Student: What is the target, and where does the binder sit on it?

Tutor: It is the flagellar protein FliL from Paenibacillus larvae, possibly just one domain of it. An antibody Fv covers a mostly helical surface, edged by strands and loops, that mixes charged and nonpolar side chains. All structures and binding outcomes here come from computation, not measurement.

Student: Here is the target sequence: MVKDVTTNLASPGTFVKVSFAFEMDSKKAKADLENLLDSRVKGTIIRTLSDMTAEQVQGSKGQDNLTKTLEKLINDQIKEGKVRQVSITDIVVQ

And here is the starting Fv: VH: EVQLQQPGPVLVKPGASVRMSCKASGYTSTYDRFNWVKQSHGKSLEWIGIIVPALGTIKYNQKFKGKATLTVDTSSSTAYMELNSLTSEDSAVYYCTRENGYSKDGEYKTYWGQGTSVTVSS VL: DVVLTQTPLSLPVNIGDQASISCKSTKSEFEQIDDIFIDWYLQKPGQSPQLLIYLNSERASGVPDRFSGSGSGTDFTLKISRVEAEDLGVYYCFQEIGPRTFGSGTKLEIK

The two are predicted to dock like this:
């Protein structure tokens, strides 16, 4: 499952367009994620990105922290099963 | 139920520093995200900054850069803010807040401490 | 930079009136925002702020359905369909995306 987000970063005048792939552990976990309000999933991603700098989102450590944080925050919302892995499939910082 | 405990009122002299705590209790969370907010008497809320250990981020409102220093002890779920070089303009109530994100029931959880009143008097 | 402008600054009402509070976000030329999310807080006299609305329109737990939030882009509104005495206080909008910023506040008070 893939989600695209465009939002501001912590630095004024910087923003990012990022694509995430969510690997689910089951068909039920995928259905739970799809049934969440899009605003809640987008809101989780956007709030997390808006607390990061351009340097963090472009570095491997920052990206690892981002995907681990999103795994945790989205799994807090899944009723059955879980997101097994969150991956960045595309990222453009401007 | 989460409670954020902040110390009671403090009276300090100009030029001094003050360090205040914000201890979260009653809920364990794997995501610590603490904001600090200033409110001078009779005035609006001002966001001071946020500390997010999971992201390695400390972010300040530019107005408070150099004035406020944020730290966190994740093992005790306690956030700290230090204000330096105090002047009468720093007299205010200082709130901490904690955001826990969305629950499985779809509720967004945000918690506020009761505030610490800081009075700087000459 | 980004400022949240609330109107009105003071909103005198009678109990039972409808109330409407506006929150406008100024764009900077360097911000491109796909979605803006506004939270609304109420601060009653002598209390810490309490969350009323998050994600522009979602009511926080325990908040009566007479409170509603709406808006998109840079323009957001909080409405109270029938004001009650416990609704009096100062209302703040808050933007988490980009610079974290509170609005200037709107005092809801009895005429």

Tutor: Numbering runs sequentially along each chain. Binder residues carry a VH or VL label, and unlabelled residues belong to the target. Each mutant is compared with the parent sequence, meaning the best design so far.

Student: What happens to predicted affinity when VL F30L is introduced?

Tutor: It holds steady, so the parent sequence stays. Neither phenylalanine nor leucine makes a lasting target contact from this CDR-L1 position, which probably explains the indifference. Elsewhere, VH Lys104 loses a hydrogen bond to the Ile78 backbone at no apparent cost.

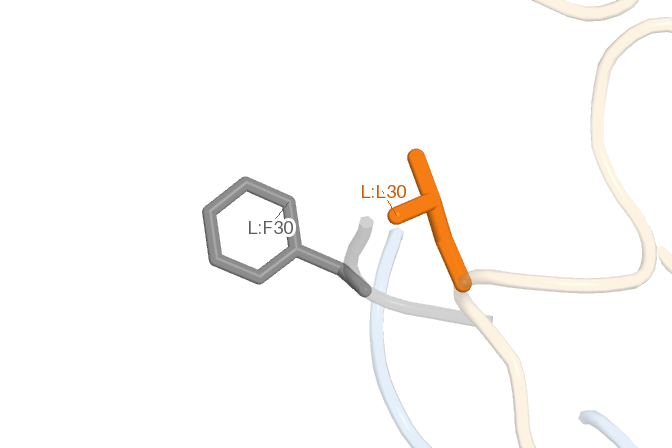
VL F30L, with the old binder laid onto the new pose, the old side chain gray and the new one orange; target residues are blue in close-ups, but none is near enough here. Only one of the repeated predictions is pictured each time, with dashes for its possible hydrogen bonds; some don't hold up in repeat predictions, and the text doesn't count them.

Student: What consequence does VH Y102P have for binding?

Tutor: Essentially none is predicted, and the mutation is not kept. In CDR-H3, the tyrosine lies against Arg40 and Gln77 and hydrogen bonds to Arg47. Proline gives up that bond but still rests on Arg40 and Gln77, suggesting that the hydroxyl is dispensable.

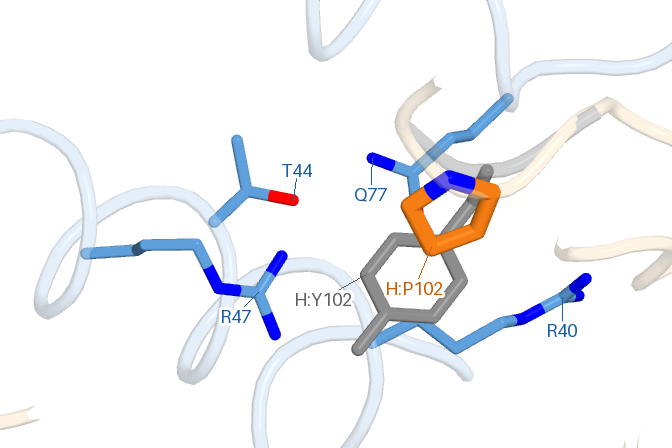
VH Y102P beside target Arg40, Thr44, Arg47 and Gln77.

Student: Does VH T30D improve complementarity at the interface?

Tutor: No, modelled binding is about the same, so we leave it behind. The CDR-H1 threonine touches Lys72 and hydrogen bonds to it. Aspartate could in principle pair with that lysine, but it forms no stable contact. A new hydrogen bond from VH Arg33 to Thr48 may offset the loss.

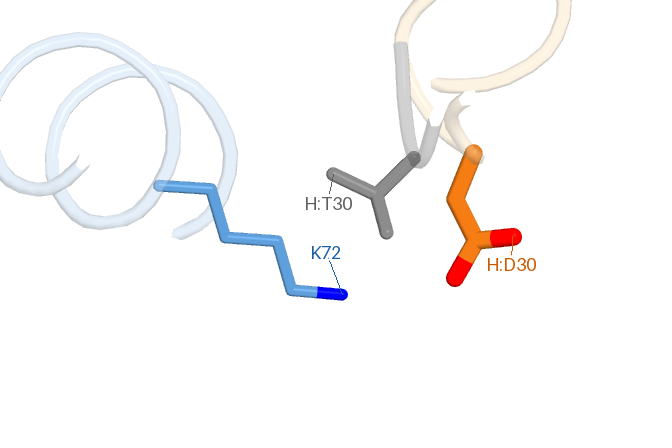
VH T30D beside target Lys72.

Student: What's the binding verdict on VL R100K?

Tutor: Favorable: binding is predicted to strengthen, and this mutant becomes the parent sequence. Both arginine and lysine reach from CDR-L3 to form a salt bridge with Asp51, while VL Asp34 loses its contacts with Thr6. The slimmer lysine may fit better beside Asp51, but the contacts alone don't explain the gain.

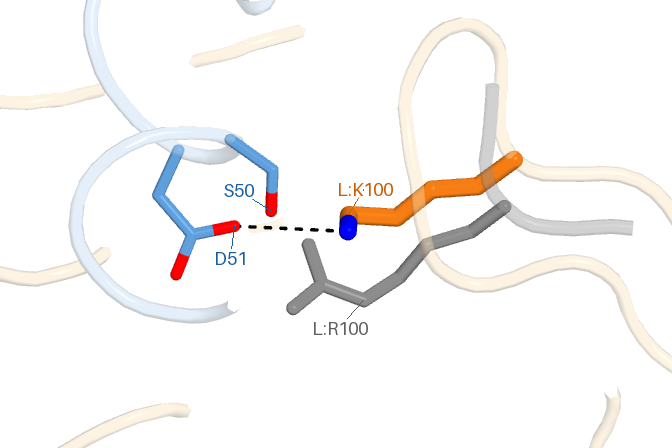
VL R100K beside target Ser50 and Asp51.

Student: What's the predicted effect of VH S103T?

Tutor: Neutral, so the parent sequence stands. This CDR-H3 serine only grazes Arg40, Asp76 and Gln77, and threonine only grazes the last two. The added methyl group seems to find little to grip.

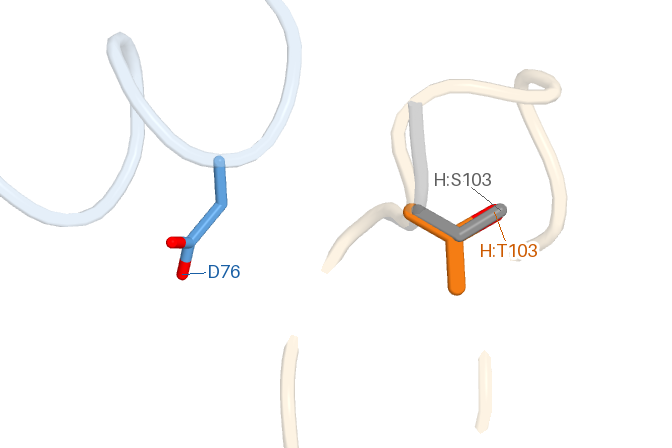
VH S103T beside target Asp76.

Student: Would the VH G101P mutant be a stronger or a weaker candidate?

Tutor: Much weaker, the predictions say, and it is dropped. The CDR-H3 glycine has no steady contact, and proline merely brushes Leu73. VL Asp34 regains Thr6, but VH Tyr31 leaves Leu73 and VH Leu55 leaves Thr48 and Thr69. Glycine permits backbone angles that proline forbids, so the mutation may reshape the loop and unsettle its neighbours.

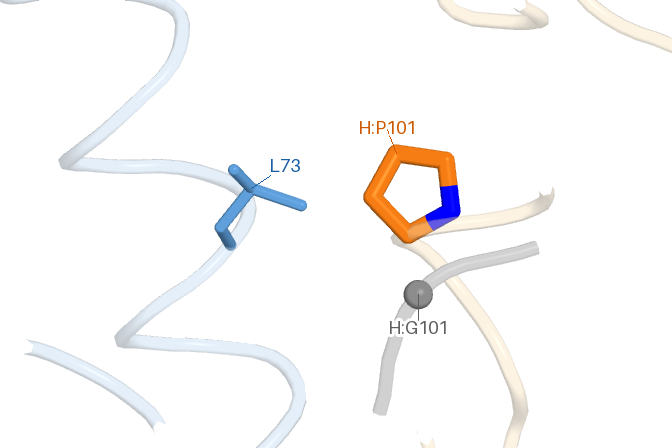
VH G101P beside target Leu73.

Student: What happens to affinity with VH R33Y?

Tutor: Predicted affinity falls, so the arginine stays. From CDR-H1 it forms a salt bridge with Asp51, though it also sits close to the like charge of Arg47. Tyrosine removes that repulsion and rests on Arg47, but gives up the bridge, and VH Val52 also loses touch with Asp51. Pairing with the aspartate appears to be worth the awkward neighbour.

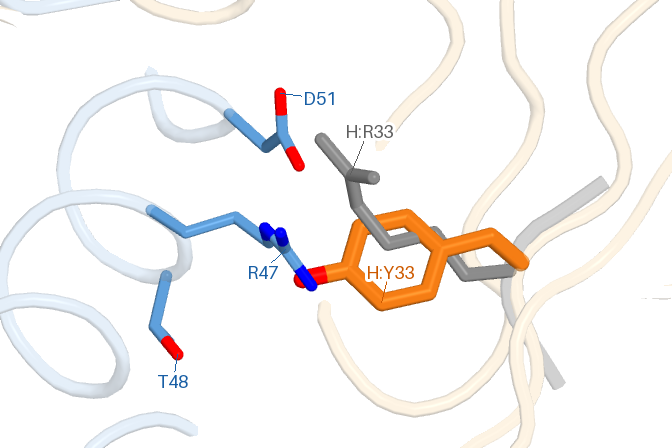
VH R33Y beside target Arg47, Thr48 and Asp51.

Student: What does VL E29L do to binding?

Tutor: Binding is expected to become stronger, and the mutation joins VL R100K in the parent sequence. The glutamate just skims Asn8, and leucine has no lasting contact, so the benefit looks indirect. The rest of CDR-L1 shifts: VL Ile33 trades Asn8 and Phe15 for Ile46, VL Asp34 settles against Lys42, and VL Phe37 reaches Arg47. The loop may now sit better along that helix.

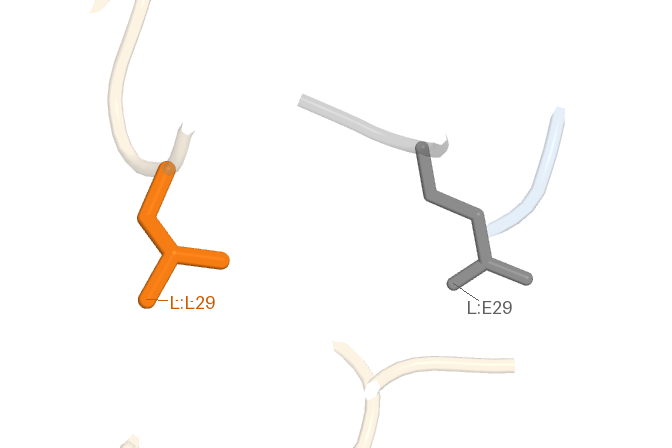
VL E29L, with the old binder laid onto the new pose and no target residue near enough to draw.

Student: In this parent sequence, does VH S103T improve complementarity?

Tutor: No, predicted binding is again unchanged, and serine stays. Here the serine's backbone hydrogen bonds to Arg40, whereas threonine only skirts Arg40, Asp76 and Gln77. New hydrogen bonds from VH Lys104 to the Ile78 backbone and from VH Tyr108 to Arg47 may even things out.

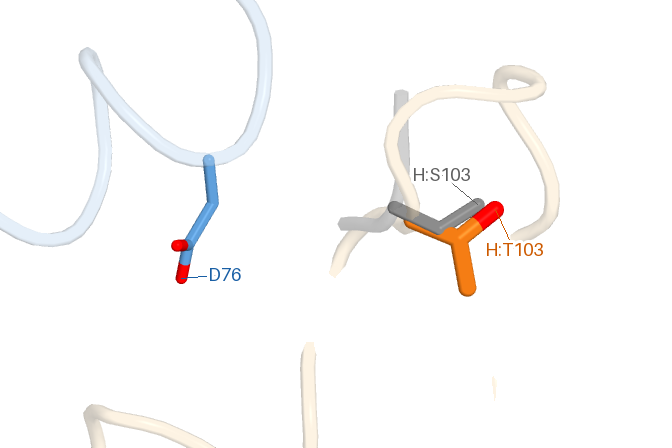
VH S103T in the updated parent sequence, beside target Asp76.

Student: What's the verdict on VH K109E?

Tutor: Indifferent: no real change is predicted, and it isn't carried forward. Neither residue holds on to the target from this CDR-H3 position, so even a charge reversal seems to matter little. VH Lys104 gains hydrogen bonds to the backbones of Asn75 and Ile78, without evident benefit.

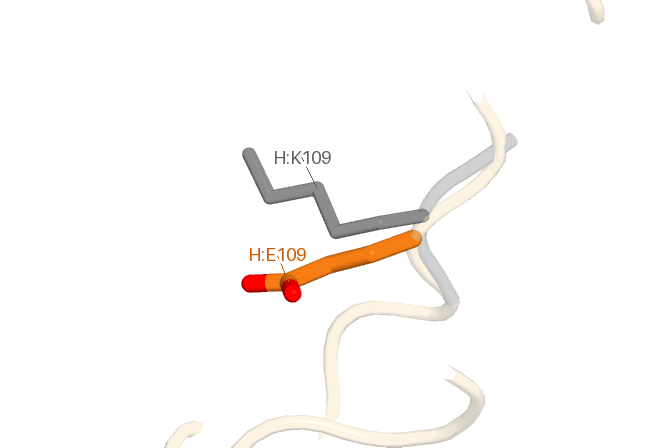
VH K109E, with no target residue near enough to draw.

Student: How does VH L55Y affect predicted binding?

Tutor: Negatively, and strongly so, which means leucine stays. In CDR-H2 it nestles among Thr48, Met52 and Thr69, with a backbone hydrogen bond to Gln56. Tyrosine keeps most of this, adds Asn65 and hydrogen bonds to Thr69, which looks good locally. But VH Tyr102 and VH Lys104 both lose Gln77, and the latter loses its backbone bond to Asp76. The larger ring may prop the Fv away from that part of the site.

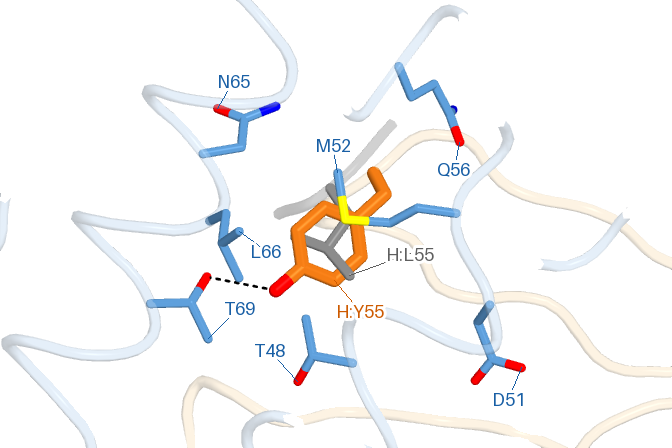
VH L55Y among target Thr48, Met52, Gln56, Asn65 and Thr69.

Student: Would VH Y102G make a stronger or a weaker candidate?

Tutor: Weaker, by prediction, so it is set aside. Glycine gives up the tyrosine's contacts with Arg40 and Gln77 and hardly reaches Asp76, and gains elsewhere, such as VH Ile50 meeting Asp51, don't compensate. Since proline was tolerated earlier, the position may need some bulk or stiffness, and glycine offers neither.

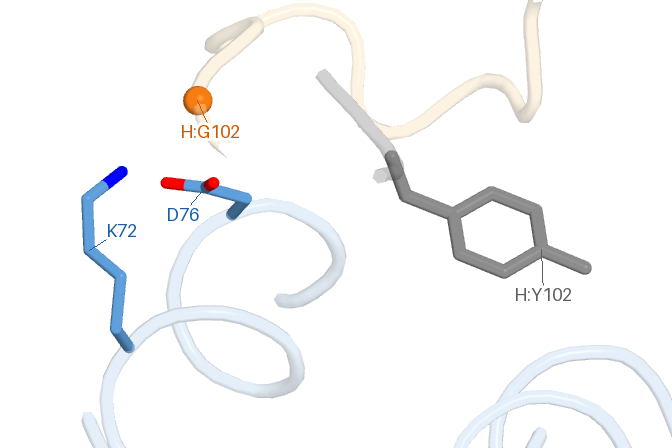
VH Y102G near target Lys72 and Asp76, with the old binder laid onto the new pose.

Student: What happens to affinity when VH L55K is introduced?

Tutor: Predicted affinity falls sharply, and the mutation is discarded. The mutant has no reliable modelled position on the target, so there are no new contacts to read. Lysine would presumably bring a charge into the uncharged niche of Thr48, Met52 and Thr69. Together with the tyrosine result, this suggests a preference for a medium-sized nonpolar side chain.

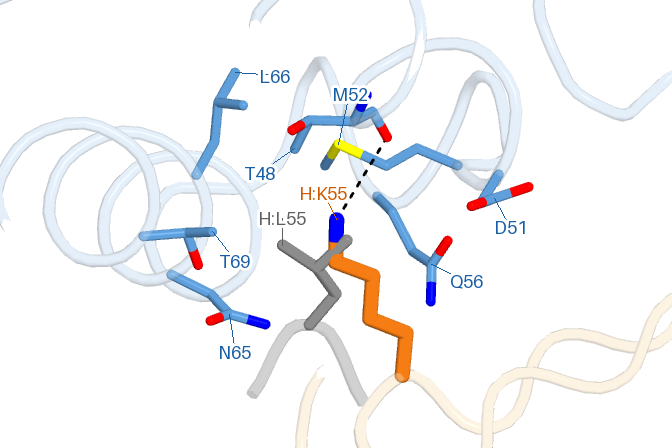
VH L55K with target Thr48, Met52, Gln56 and Thr69.

Student: What consequence does VH T57V have for binding?

Tutor: Binding is predicted to become stronger, and this mutant is the new parent sequence. The CDR-H2 threonine hydrogen bonds to Gln56 and the Asp51 backbone. Valine has much the same shape with a methyl in place of the hydroxyl, and it sits against Asp51 and Met52 instead. VH Ile50 also meets Asp51, and VH Lys59 forms a salt bridge with it. These gains seem to outweigh the lost hydrogen bonds, including the one from the VH Leu55 backbone to Gln56.

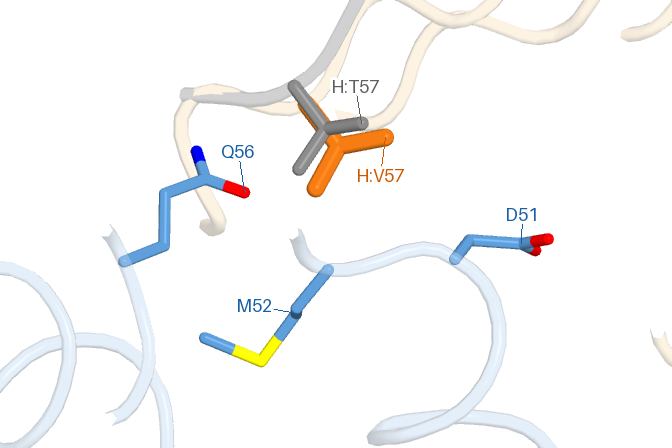
VH T57V beside target Asp51, Met52 and Gln56.

Student: Does VH V57R improve complementarity?

Tutor: No, modelled binding worsens greatly, so valine stays. Arginine touches Asp51 and Thr53 and hydrogen bonds to the Asp51 backbone, but makes no salt bridge and loses Met52. VH Ile50 also comes off Asp51. The spot seems to suit a compact side chain, and a long cation may crowd an aspartate that already has positive partners.

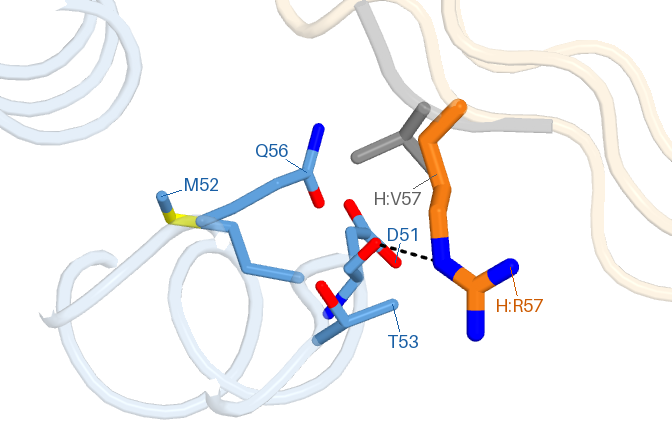
VH V57R beside target Asp51, Met52, Thr53 and Gln56.

Student: What's the binding verdict on VL I97S?

Tutor: Unfavorable: much weaker binding is predicted, and it is not adopted. The CDR-L3 isoleucine presses on Ile46 and Ser50, while serine only brushes them, along with Thr7 and Asn8. VL Ile33 loses Ile46 too, and VH Lys104 slips off Ile78 and Lys79. A new salt bridge from VL Asp39 to Arg47 doesn't rescue it, so nonpolar cover over Ile46 probably matters.

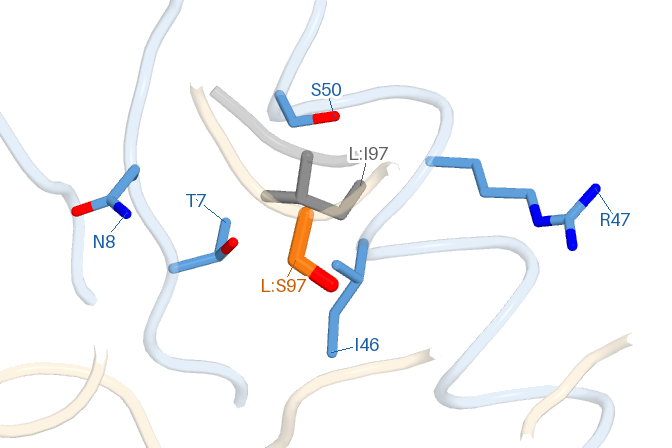
VL I97S among target Thr7, Asn8, Ile46, Arg47 and Ser50.

Student: What's the predicted effect of VH Y102M?

Tutor: Negative, so tyrosine stays. Methionine still lies against Arg40 and Gln77, so the local contacts don't account for the drop. Farther off, VH Ile50 leaves Asp51 and VH Lys59 loses its salt bridge. Tyrosine and proline both have rings, whereas methionine and glycine are flexible, so rigidity may be what counts, although proline was assessed in an earlier parent sequence.

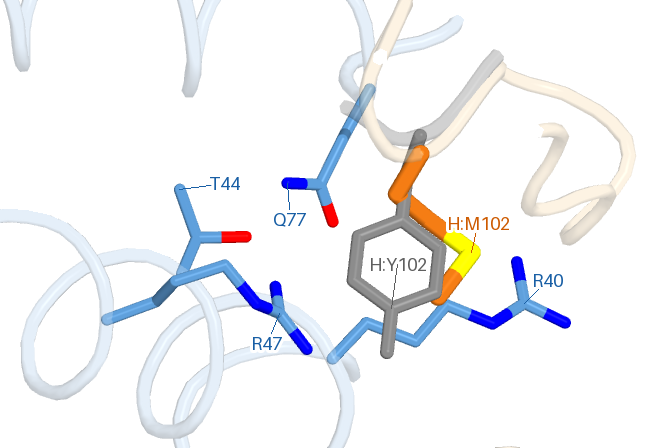
VH Y102M beside target Arg40, Thr44, Arg47 and Gln77.

Student: Would the VH Y31R mutant be a stronger or a weaker candidate?

Tutor: Weaker, it seems from the model, and the parent sequence stands. The CDR-H1 tyrosine leans on Thr69 and Lys72, but arginine finds no steady contact, and VH Lys104 loses its backbone bond to Asp76. An aromatic ring can lie along a lysine's carbon chain, whereas another positive charge is probably repelled.

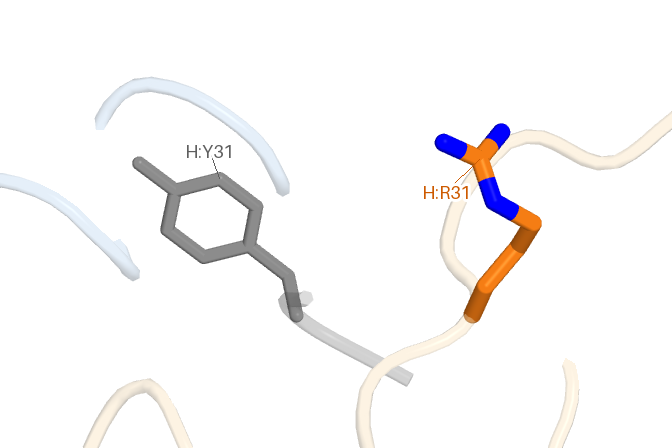
VH Y31R, with the old binder laid onto the new pose and no target residue near enough to draw.

Student: Which design comes out best overall?

Tutor: The one carrying VL R100K + VL E29L + VH T57V. It is predicted to bind far better than the starting Fv, and its interface is modelled with confidence.

Its sequence is: VH: EVQLQQPGPVLVKPGASVRMSCKASGYTSTYDRFNWVKQSHGKSLEWIGIIVPALGVIKYNQKFKGKATLTVDTSSSTAYMELNSLTSEDSAVYYCTRENGYSKDGEYKTYWGQGTSVTVSS VL: DVVLTQTPLSLPVNIGDQASISCKSTKSLFEQIDDIFIDWYLQKPGQSPQLLIYLNSERASGVPDRFSGSGSGTDFTLKISRVEAEDLGVYYCFQEIGPKTFGSGTKLEIK

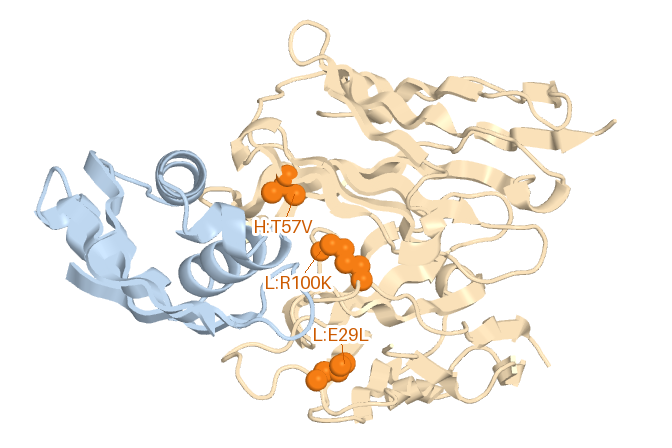
The whole final complex, with the target pale blue, the binder pale orange and the side chains that differ from the start as orange spheres.

Student: So what does this target want from a binder?

Tutor: The predictions favor positive partners around Asp51, supplied by VH Arg33, VH Lys59 and VL Lys100. In the best model, acidic residues answer the target's positive charges, with VL Glu96 at Arg47 and VL Asp35 at Lys42.

Around those pairs, the predictions favor well-fitted nonpolar side chains: VH Leu55 among Thr48, Met52 and Thr69, the compact VH Val57 against Met52, and VL Ile97 on Ile46. Rings suit VH position 31, against Thr69 and Lys72, and VH position 102, against Arg40 and Gln77. Residues with no steady contact can count too, since glycine is preferred to proline at VH 101 and leucine to glutamate at VL 29.

They disfavor long positive side chains at VH 31, 55 and 57, a bulky ring at VH 55, a small polar residue at VL 97, flexible replacements at VH 102, and giving up the VH Arg33 salt bridge. An added hydrogen bond does not by itself improve predicted binding, especially when close packing is lost elsewhere.